The starting design is a 63-residue minibinder that lays its first and third helices against the GST C-terminal domain of valine--tRNA ligase from Takifugu rubripes. Every structure and outcome here is a computed prediction, and none has been confirmed by experiment.

Target sequence: NAKQQSQVWQWLSFADNELTPVSCAVVFPLMGMTGLDKKIQQNSRVELMRVLKVLDQALEPRTFLVGESITLADMAVAMAVLLPFKYVLEPSDRNVLMNVTRWFTTCINQPEFLKVLGKISLCEKMVPV

Starting binder: MSKEEIEEIIGKMLKYLFARIFYKQYGKHYSSKPSFEEVIKEFEKAENLDELFEVLKEFKKKQ

Here is the predicted structure of the unmutated complex.
């Protein structure tokens, strides 16, 4: 319906404009894709955690972001946090992001995600590049 | 939305993410910068996440 479509659009905007930029800012230097600056890296981690906590609060009462099933919102936001979960978010980080971790794990274990992504191992230790 | 549509969308979103990574990494080399369409084509043959990372790593070596 129109309300759910509006919510999906809002989450797509969040993924593109709020989440992907901070995710990439933290992950790219660790993978050797851009230069590593410790102050910029530390600031980017703070922003990543802030944005993830907003997402975590939104997911508290929900299995999926919009309605009762996977939508484009879940797909877009899951892709935006994929690299952080794989390379940045250690168990201690995930312990303060329990709702987003539960939600992400639910998404990546769906048959459609598994077929495209394969099995995803979550970060145990962030390795500096 | 069908299973096949979901799989296709996830695959496109993943390849789009990697194309964005490549394009930002590439920098501003006006005379040699490929179009974004050419960048997406570089990743379209990858079948999984590990292969997408290998394409990125090969490009970095060519710089």
């Amino acid at each position: 319906n129109a309300k759910q479509q509006s919510q999906v659009w809002q989450w797509l905007s969040f993924a593109d404009n709020e989440l992907t930029p901070v995710s990439c800012a933290v992950v790219f230097p660790l993978m050797g894709m851009t230069g590593l600056d410790k102050k910029i890296q530390q600031n980017s981690r703070v922003e990543l955690m802030r944005v993830l906590k907003v997402l975590d609060q939104a997911l508290e009462p929900r299995t999926f972001l919009v309605g009762e099933s996977i939508t484009l919102a879940d797909m877009a936001v899951a892709m935006a946090v994929l690299l952080p979960f794989k390379y940045v978010l250690e168990p201690s980080d995930r312990n303060v992001l329990m709702n987003v971790t539960r939600w992400f794990t639910t998404c990546i274990n769906q048959p459609e995600f598994l077929k495209v992504l394969g099995k995803i191992s979550l970060c145990e230790k962030m390795v500096p590049v | 939305m069908s299973k096949e549509e979901i799989e296709e969308i996830i695959g496109k979103m993943l390849k789009y993410l990697f194309a964005r990574i490549f394009y930002k990494q590439y920098g501003k080399h006006y005379s040699s910068k490929p179009s974004f369409e050419e960048v997406i084509k570089e990743f379209e043959k990858a079948e999984n996440l590990d292969e997408l990372f290998e394409v990125l790593k090969e490009f970095k070596k060519k710089q």

Along the binder's first helix, Ile6, Ile9, Ile10, Met13, Leu14, Leu17 and Ile21 cover a hydrophobic strip of the target that includes Leu72, Met75, Met79, Leu83 and Phe28. Binder Glu7 and Arg20 form salt bridges with target Lys115 and Asp16, while the third helix rests near target Met31, Lys86 and Tyr87. Each step makes substitutions in the parent sequence, the best binder so far, which is replaced only when a variant improves on it.

Step 1 makes F53D in the third helix, where phenylalanine packs against target Met31, Leu83 and Tyr87. The variant is predicted to bind more weakly than the parent sequence. Asp53 only grazes target Lys86 and Tyr87. It probably gives up the ring's packing while being too short to form good polar interactions in return.

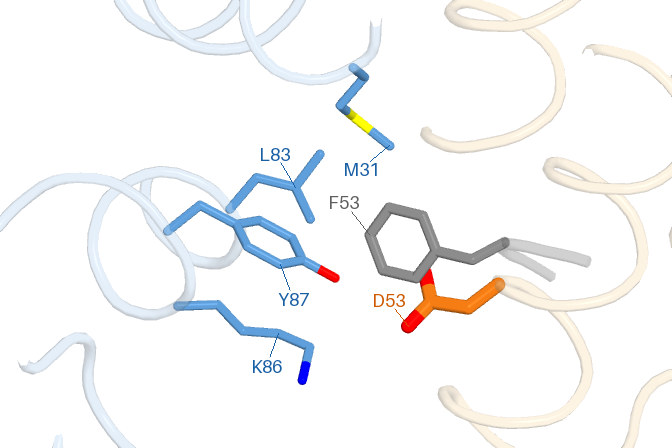
F53D near target Met31, Leu83, Lys86 and Tyr87, with the old side chain gray, the new one orange and target residues blue. Here and below, any dashes link polar atoms that lie close in one sampled model; the text counts only contacts that most of the models share.

Step 2, Q25I, replaces a first-helix glutamine that lies against target Met33 and hydrogen bonds to its backbone. Of the parent sequence and the variant, neither is the better predicted binder. Ile25 packs against target Phe28 and Met33, so added hydrophobic contact may offset the lost hydrogen bond.

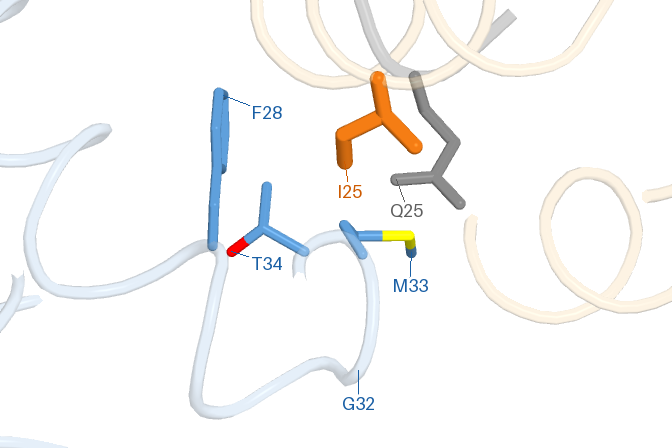
Q25I beside target Phe28, Gly32, Met33 and Thr34.

Step 3, I10L, alters a residue nestled among target Met75, Met79, Glu112, Phe113 and Val116. Predicted affinity is maintained. Leu10 keeps these neighbors except Met79, suggesting that the site tolerates a different branching pattern in a hydrophobic side chain of the same size.

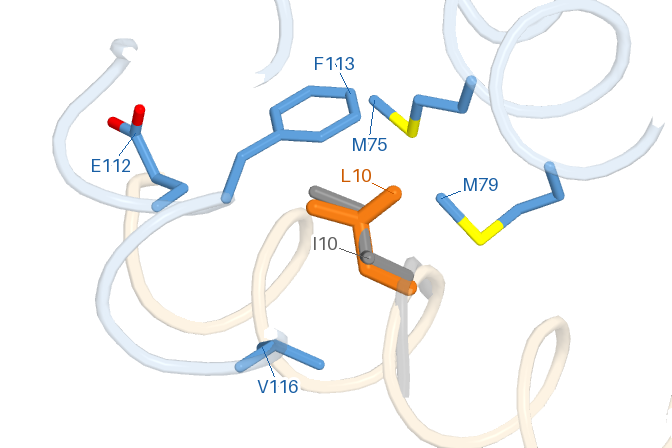
I10L among target Met75, Met79, Glu112, Phe113 and Val116.

Step 4 combines I9Y, M13L and F53Y. Binder Ile9 touches target Leu72 and Met75, Met13 touches Met75, Ala76 and Met79, and Phe53 lies against Met31, Leu83 and Tyr87. This variant is modelled as a weaker binder. Tyr9 and Leu13 retain the old partners, while Tyr53 exchanges target Leu83 for Lys86 and hydrogen bonds to Tyr87. These contacts do not explain the decline, and no substitution can be singled out.

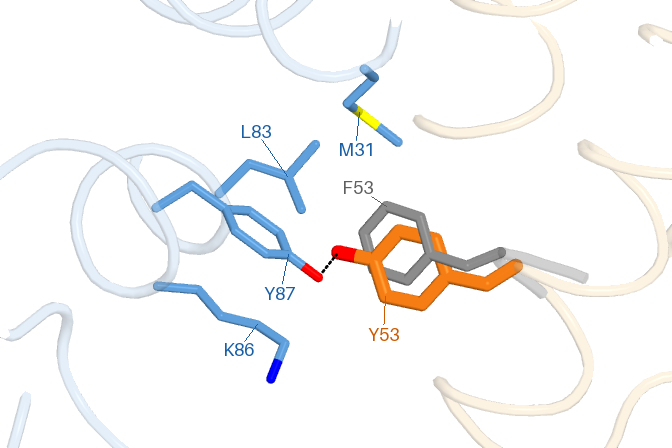
F53Y near target Met31, Leu83, Lys86 and Tyr87.

Step 5 brings together I6T, M13I and I21E, all in the first helix. Binder Ile6 rests on target Met75 and Glu112, Met13 on Met75, Ala76 and Met79, and Ile21 on Phe28 and Leu83. The prediction favors neither the parent sequence nor the variant. Thr6 and Ile13 keep the same partners, and Glu21 lies along target Thr20, Pro21, Cys24 and Phe28. Nearby binder residues gain some packing and lose some, which may balance out.

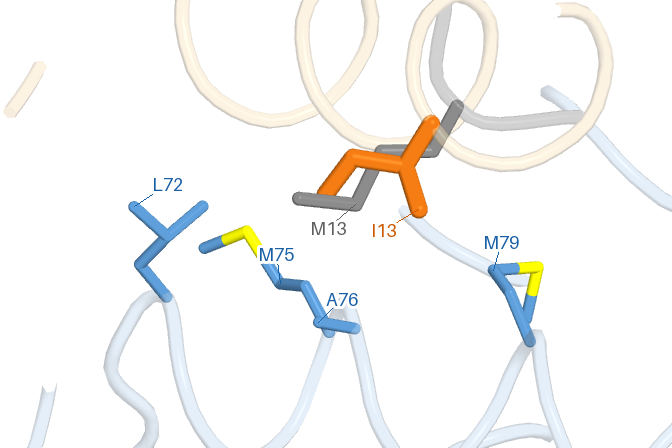
M13I beside target Leu72, Met75, Ala76 and Met79.

Step 6 introduces I9W, E47V and F53W. Binder Ile9 contacts target Leu72 and Met75, the loop residue Glu47 has no lasting partner, and Phe53 contacts Met31, Leu83 and Tyr87. Computed affinity decreases. Trp9 loses target Met75, Val47 just brushes Val116, and Trp53 keeps the old packing while hydrogen bonding to Tyr87. The large rings may fit poorly, although the combination leaves the cause open.

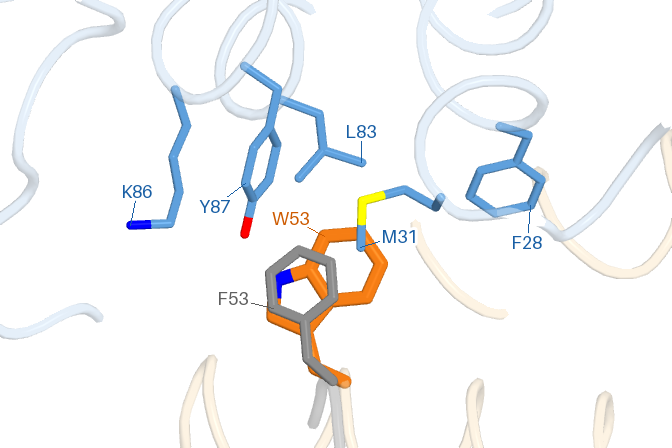
F53W near target Phe28, Met31, Leu83, Lys86 and Tyr87.

Step 7 makes E7Q, M13K, Q25I and D50E. Binder Glu7 pairs with target Lys115, Met13 sits on Met75, Ala76 and Met79, Gln25 bonds to the Met33 backbone, and Asp50 makes no stable contact. The resulting variant is expected to bind less strongly. Gln7 keeps its packing but cannot form the salt bridge, Lys13 loses target Met75, Ile25 only skims Phe28, and Glu50 remains free. Since Q25I alone is neutral, the lost ion pair and the charge placed on a hydrophobic surface are the likelier causes.

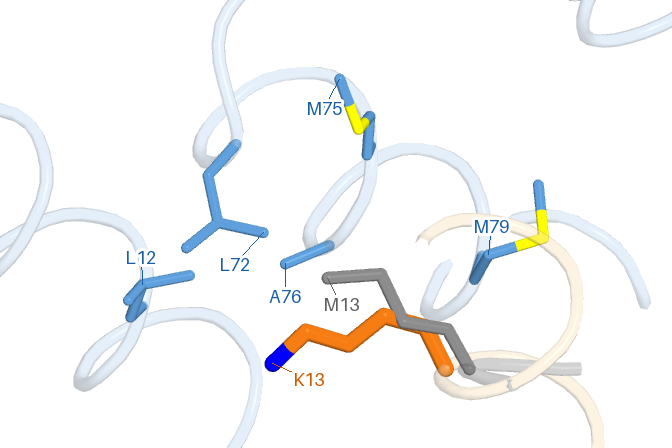
M13K near target Leu12, Leu72, Met75, Ala76 and Met79.

Step 8, F22L, changes a first-helix residue with no steady contact with the target. Of the two sequences, the better predicted binder is the variant, which becomes the parent sequence. Leu22 makes no steady contact either, so the interface offers no direct explanation. An effect on how the binder's own helices pack is one possibility.

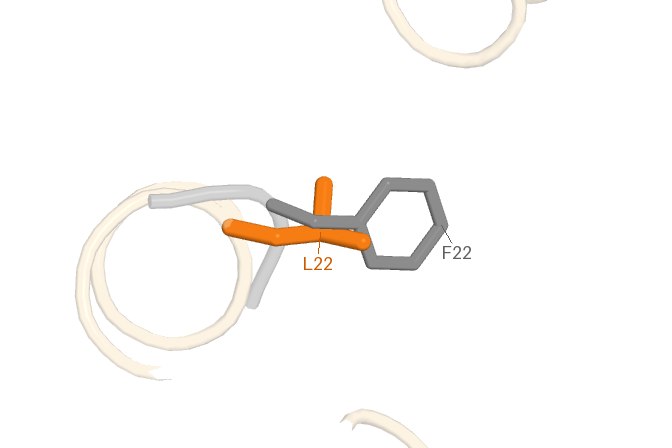
F22L, with no target residue close enough to be drawn.

Step 9, L17Q, replaces a leucine that packs against target Leu83. Modelled affinity holds at the level of the parent sequence. Gln17 hydrogen bonds to target Thr20 instead. The position seems to lie where hydrophobic and polar surfaces meet, so that either kind of contact can serve.

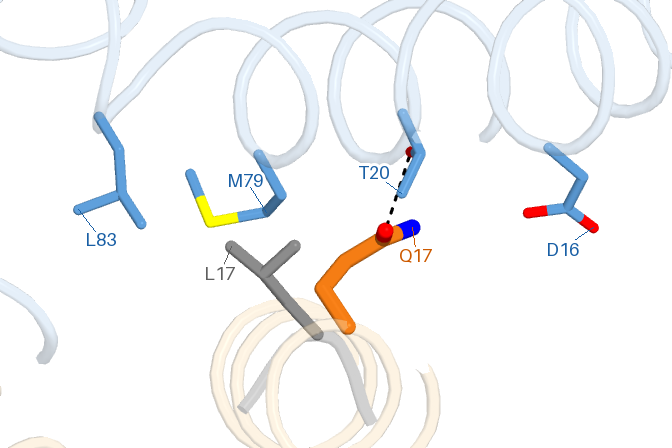
L17Q near target Asp16, Thr20, Met79 and Leu83.

Step 10 combines L14A, Y16R and L56F. Binder Leu14 packs against target Met79 and Leu117, whereas Tyr16 only brushes Asp16, and Leu56 lightly touches Met31 and Met33. This variant is predicted to be the weaker binder. Ala14 makes only glancing contacts, Arg16 finds no stable partner, and Phe56 grazes target Met33. Binder Ile10 also loses target Met79. Shortening Leu14 plausibly leaves hydrophobic surface uncovered, though its effect is not isolated.

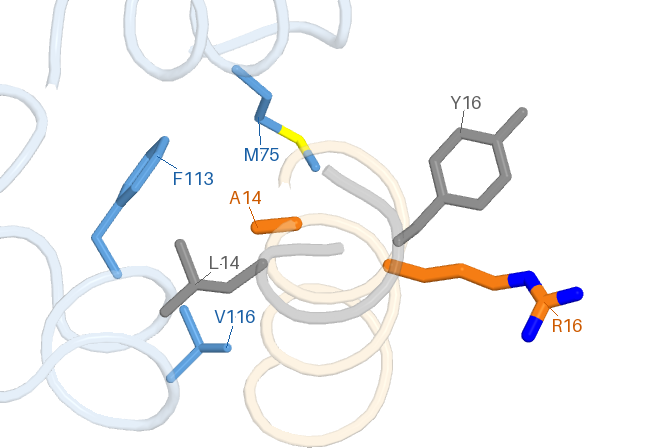
L14A and Y16R with target Met75, Phe113 and Val116, the old binder laid onto the new pose.

Step 11 makes I10S, L14F and R20K. Binder Ile10 and Leu14 together cover the target from Met75 and Met79 to Val116 and Leu117, while Arg20 pairs with Asp16 and touches Thr20. The parent sequence is by far the better predicted binder. The pose shifts, Ser10 barely reaches target Glu112, and Lys20 loses its partners. Phe14 packs against target Met79, Phe113, Val116 and Leu117, but this apparently cannot make up for losing both a hydrophobic anchor and a salt bridge.

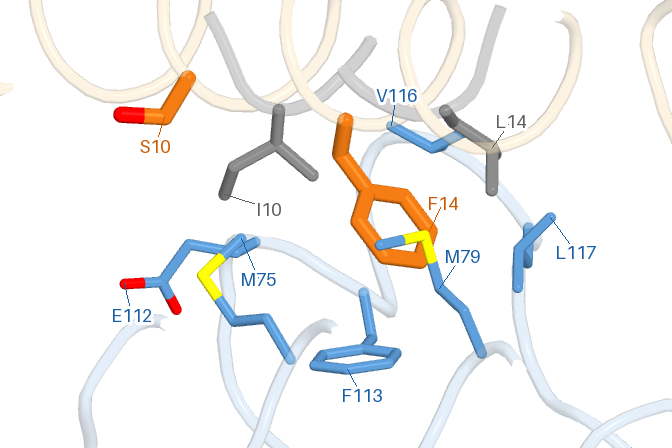
L14F and I10S near target Met75, Met79, Phe113 and Val116, the old binder laid onto the new pose.

Step 12, S32K, alters a binder loop residue that has no regular contact with the target. Expected affinity is essentially unchanged. Lys32 also stays clear, which probably accounts for the tolerance, although binder Lys60 loses a hydrogen bond to the backbone of target Gly32.

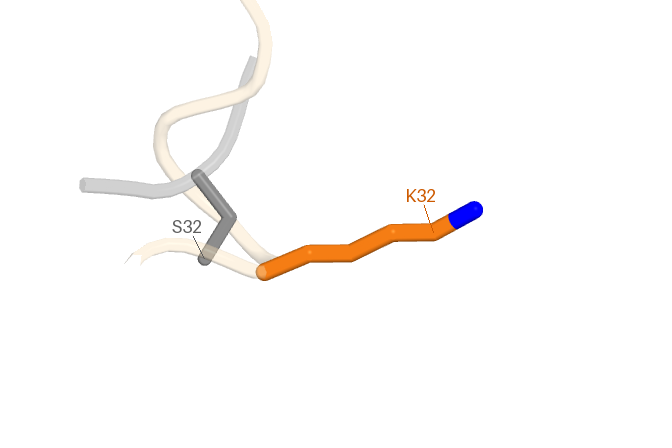
S32K, with no target residue near enough to be drawn.

Step 13, E7Y, replaces the glutamate that pairs with target Lys115 and packs against Glu112 and Val116. The variant is modelled as binding more weakly than the parent sequence. Tyr7 lies against target Pro111 and Glu112, and the pose shifts, pulling binder Lys3 and Ile6 from their partners. Taken with the variant containing E7Q, this suggests that the negative charge helps hold this end of the helix in place.

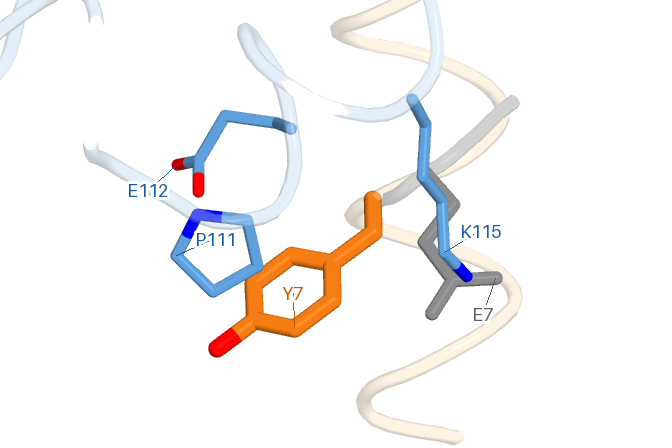
E7Y near target Pro111, Glu112 and Lys115, the old binder laid onto the new pose.

Step 14, M13W, enlarges a residue that now packs against target Met75 and Ala76. Between the two sequences, the prediction favors the parent. Trp13 reaches target Leu12, Leu72, Ala76 and Met79 but loses Met75, and binder Ile9 comes off target Leu72. The rigid ring may disturb neighboring packing, so a wider reach need not mean a better fit.

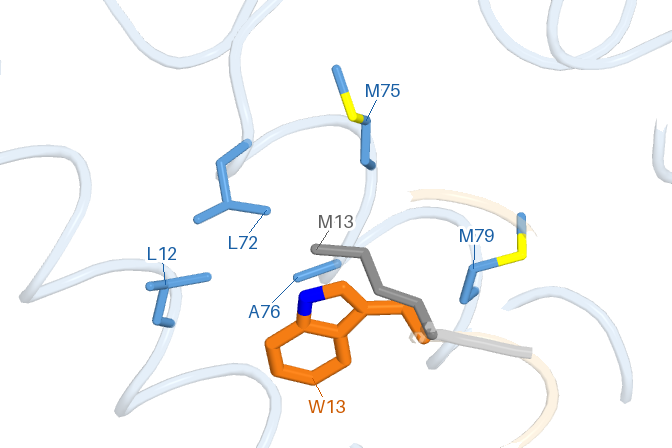
M13W among target Leu12, Leu72, Met75, Ala76 and Met79.

Step 15 makes F53E, where the phenylalanine now rests on target Met31 and Tyr87. Predicted affinity increases, and the substitution is carried forward. Glu53 forms a salt bridge with target Lys86 and a hydrogen bond to Tyr87. Binder Leu49 meanwhile moves onto target Leu82 and Leu117 and makes a backbone hydrogen bond with Val116. Glutamate is one methylene longer than aspartate, which probably lets it reach partners that Asp53 only grazes, although the two are compared against slightly different parents.

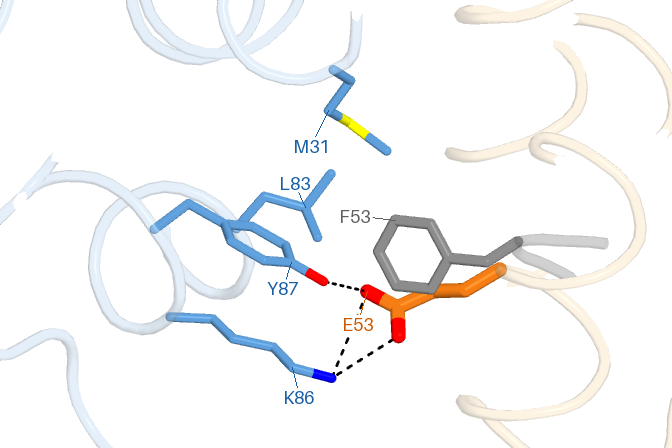
F53E near target Met31, Leu83, Lys86 and Tyr87.

Step 16 combines G11I, I21M and L56F. Binder Gly11 scarcely touches target Val116, Ile21 packs against Phe28, and Leu56 brushes Met31 and Met33. This variant is computed to be the stronger binder and becomes the parent sequence. Ile11 packs against target Val116, Met21 spreads over Cys24, Phe28, Met31 and Leu83, and Phe56 meets Phe28 and Met31. Fuller hydrophobic coverage is the likely benefit, but the credit belongs to the set, and L56F also occurs in the unsuccessful variant of step 10.

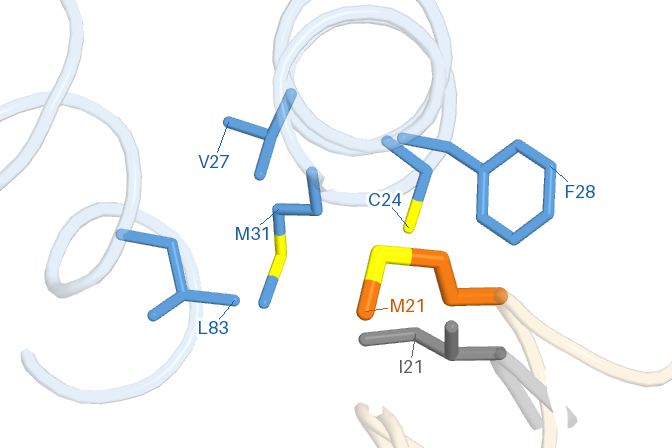
I21M among target Cys24, Val27, Phe28, Met31 and Leu83.

Step 17 makes M1K, L14I, L17M and Q25H. Binder Met1 grazes target Met75, Leu14 packs against Met79 and Leu117, Leu17 against Leu83, and Gln25 now against Phe28. The parent sequence is the much better predicted binder. Lys1 has no partner, Ile14 loses target Leu117, Met17 turns to Ala15 and Met79, and His25 stays on Phe28. Hydrogen bonds from binder Tyr16 and Arg20 to target Asp16 also disappear. These scattered losses may add up, but none is tested separately.

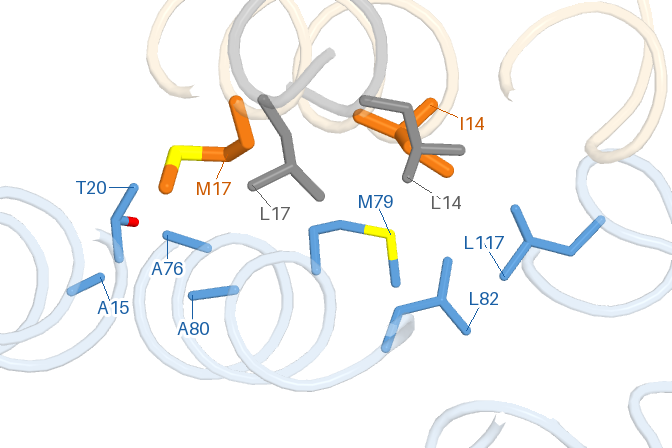
L17M and L14I near target Ala15, Thr20, Met79 and Leu117.

Step 18 introduces I6T, M13I, Q25A and L49F. Binder Ile6 touches target Met75 and Glu112, Met13 lies on Met75, Ala76 and Met79, and Gln25 on Phe28. Binder Leu49 packs against target Leu82 and Leu117 and shares a backbone hydrogen bond with Val116. Modelled affinity rises, and all four substitutions are kept. The pose shifts, with Thr6 leaving the interface, Ile13 barely in contact and Ala25 sitting close against target Cys24 and Phe28. Phe49 lodges among target Leu82, Leu83, Lys86, Leu117 and Ile120, its backbone now bonded to Leu117. Filling this pocket is a plausible source of the gain, though no variant isolates it.

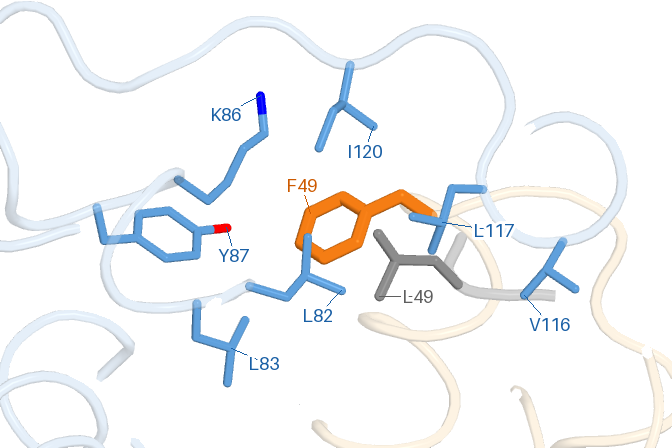
L49F among target Leu82, Leu83, Lys86, Leu117 and Ile120.

This variant is the best design overall. It carries I6T, G11I, M13I, I21M, F22L, Q25A, L49F, F53E and L56F, has a confidently modelled interface, and is predicted to bind far better than the starting design.

Final binder: MSKEETEEIIIKILKYLFARMLYKAYGKHYSSKPSFEEVIKEFEKAENFDELEEVFKEFKKKQ

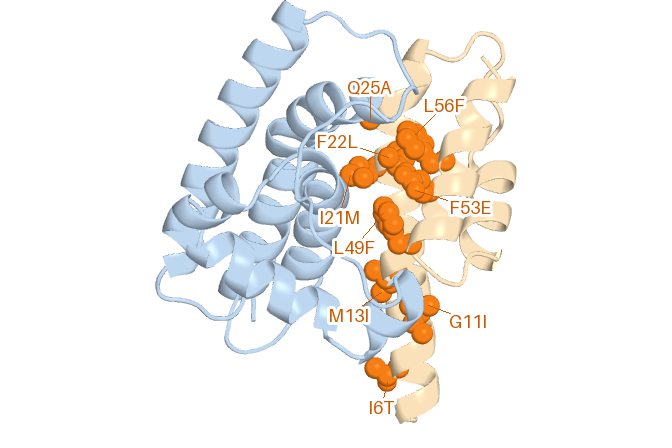
The final complex, with the target pale blue, the binder pale orange and side chains that differ from the start as orange spheres.

Against this target, the predictions favor a continuous hydrophobic face bordered by well-placed charges. In the final pose, binder Ile10, Ile11, Leu14, Phe18 and Met21 cover the target's Met75, Met79, Leu83, Phe113 and Val116. Binder Phe49 fills the pocket by target Leu117 and Ile120, while Leu22, Ala25, Tyr26 and Phe56 gather around target Phe28 and its neighbors Met31 and Met33. At the margins, the favored binder residues are Glu7 opposite target Lys115, Arg20 opposite Asp16, and Glu53, which hydrogen bonds to Tyr87 although its salt bridge to Lys86 does not persist in the final pose.

The predictions disfavor tyrosine at binder position 7, tryptophan at 13 and the short aspartate at 53. On the less certain evidence of combined substitutions, they also argue against a small polar residue at 10, replacing Leu14 or Arg20, lysine at 13, and bulky aromatics at 9.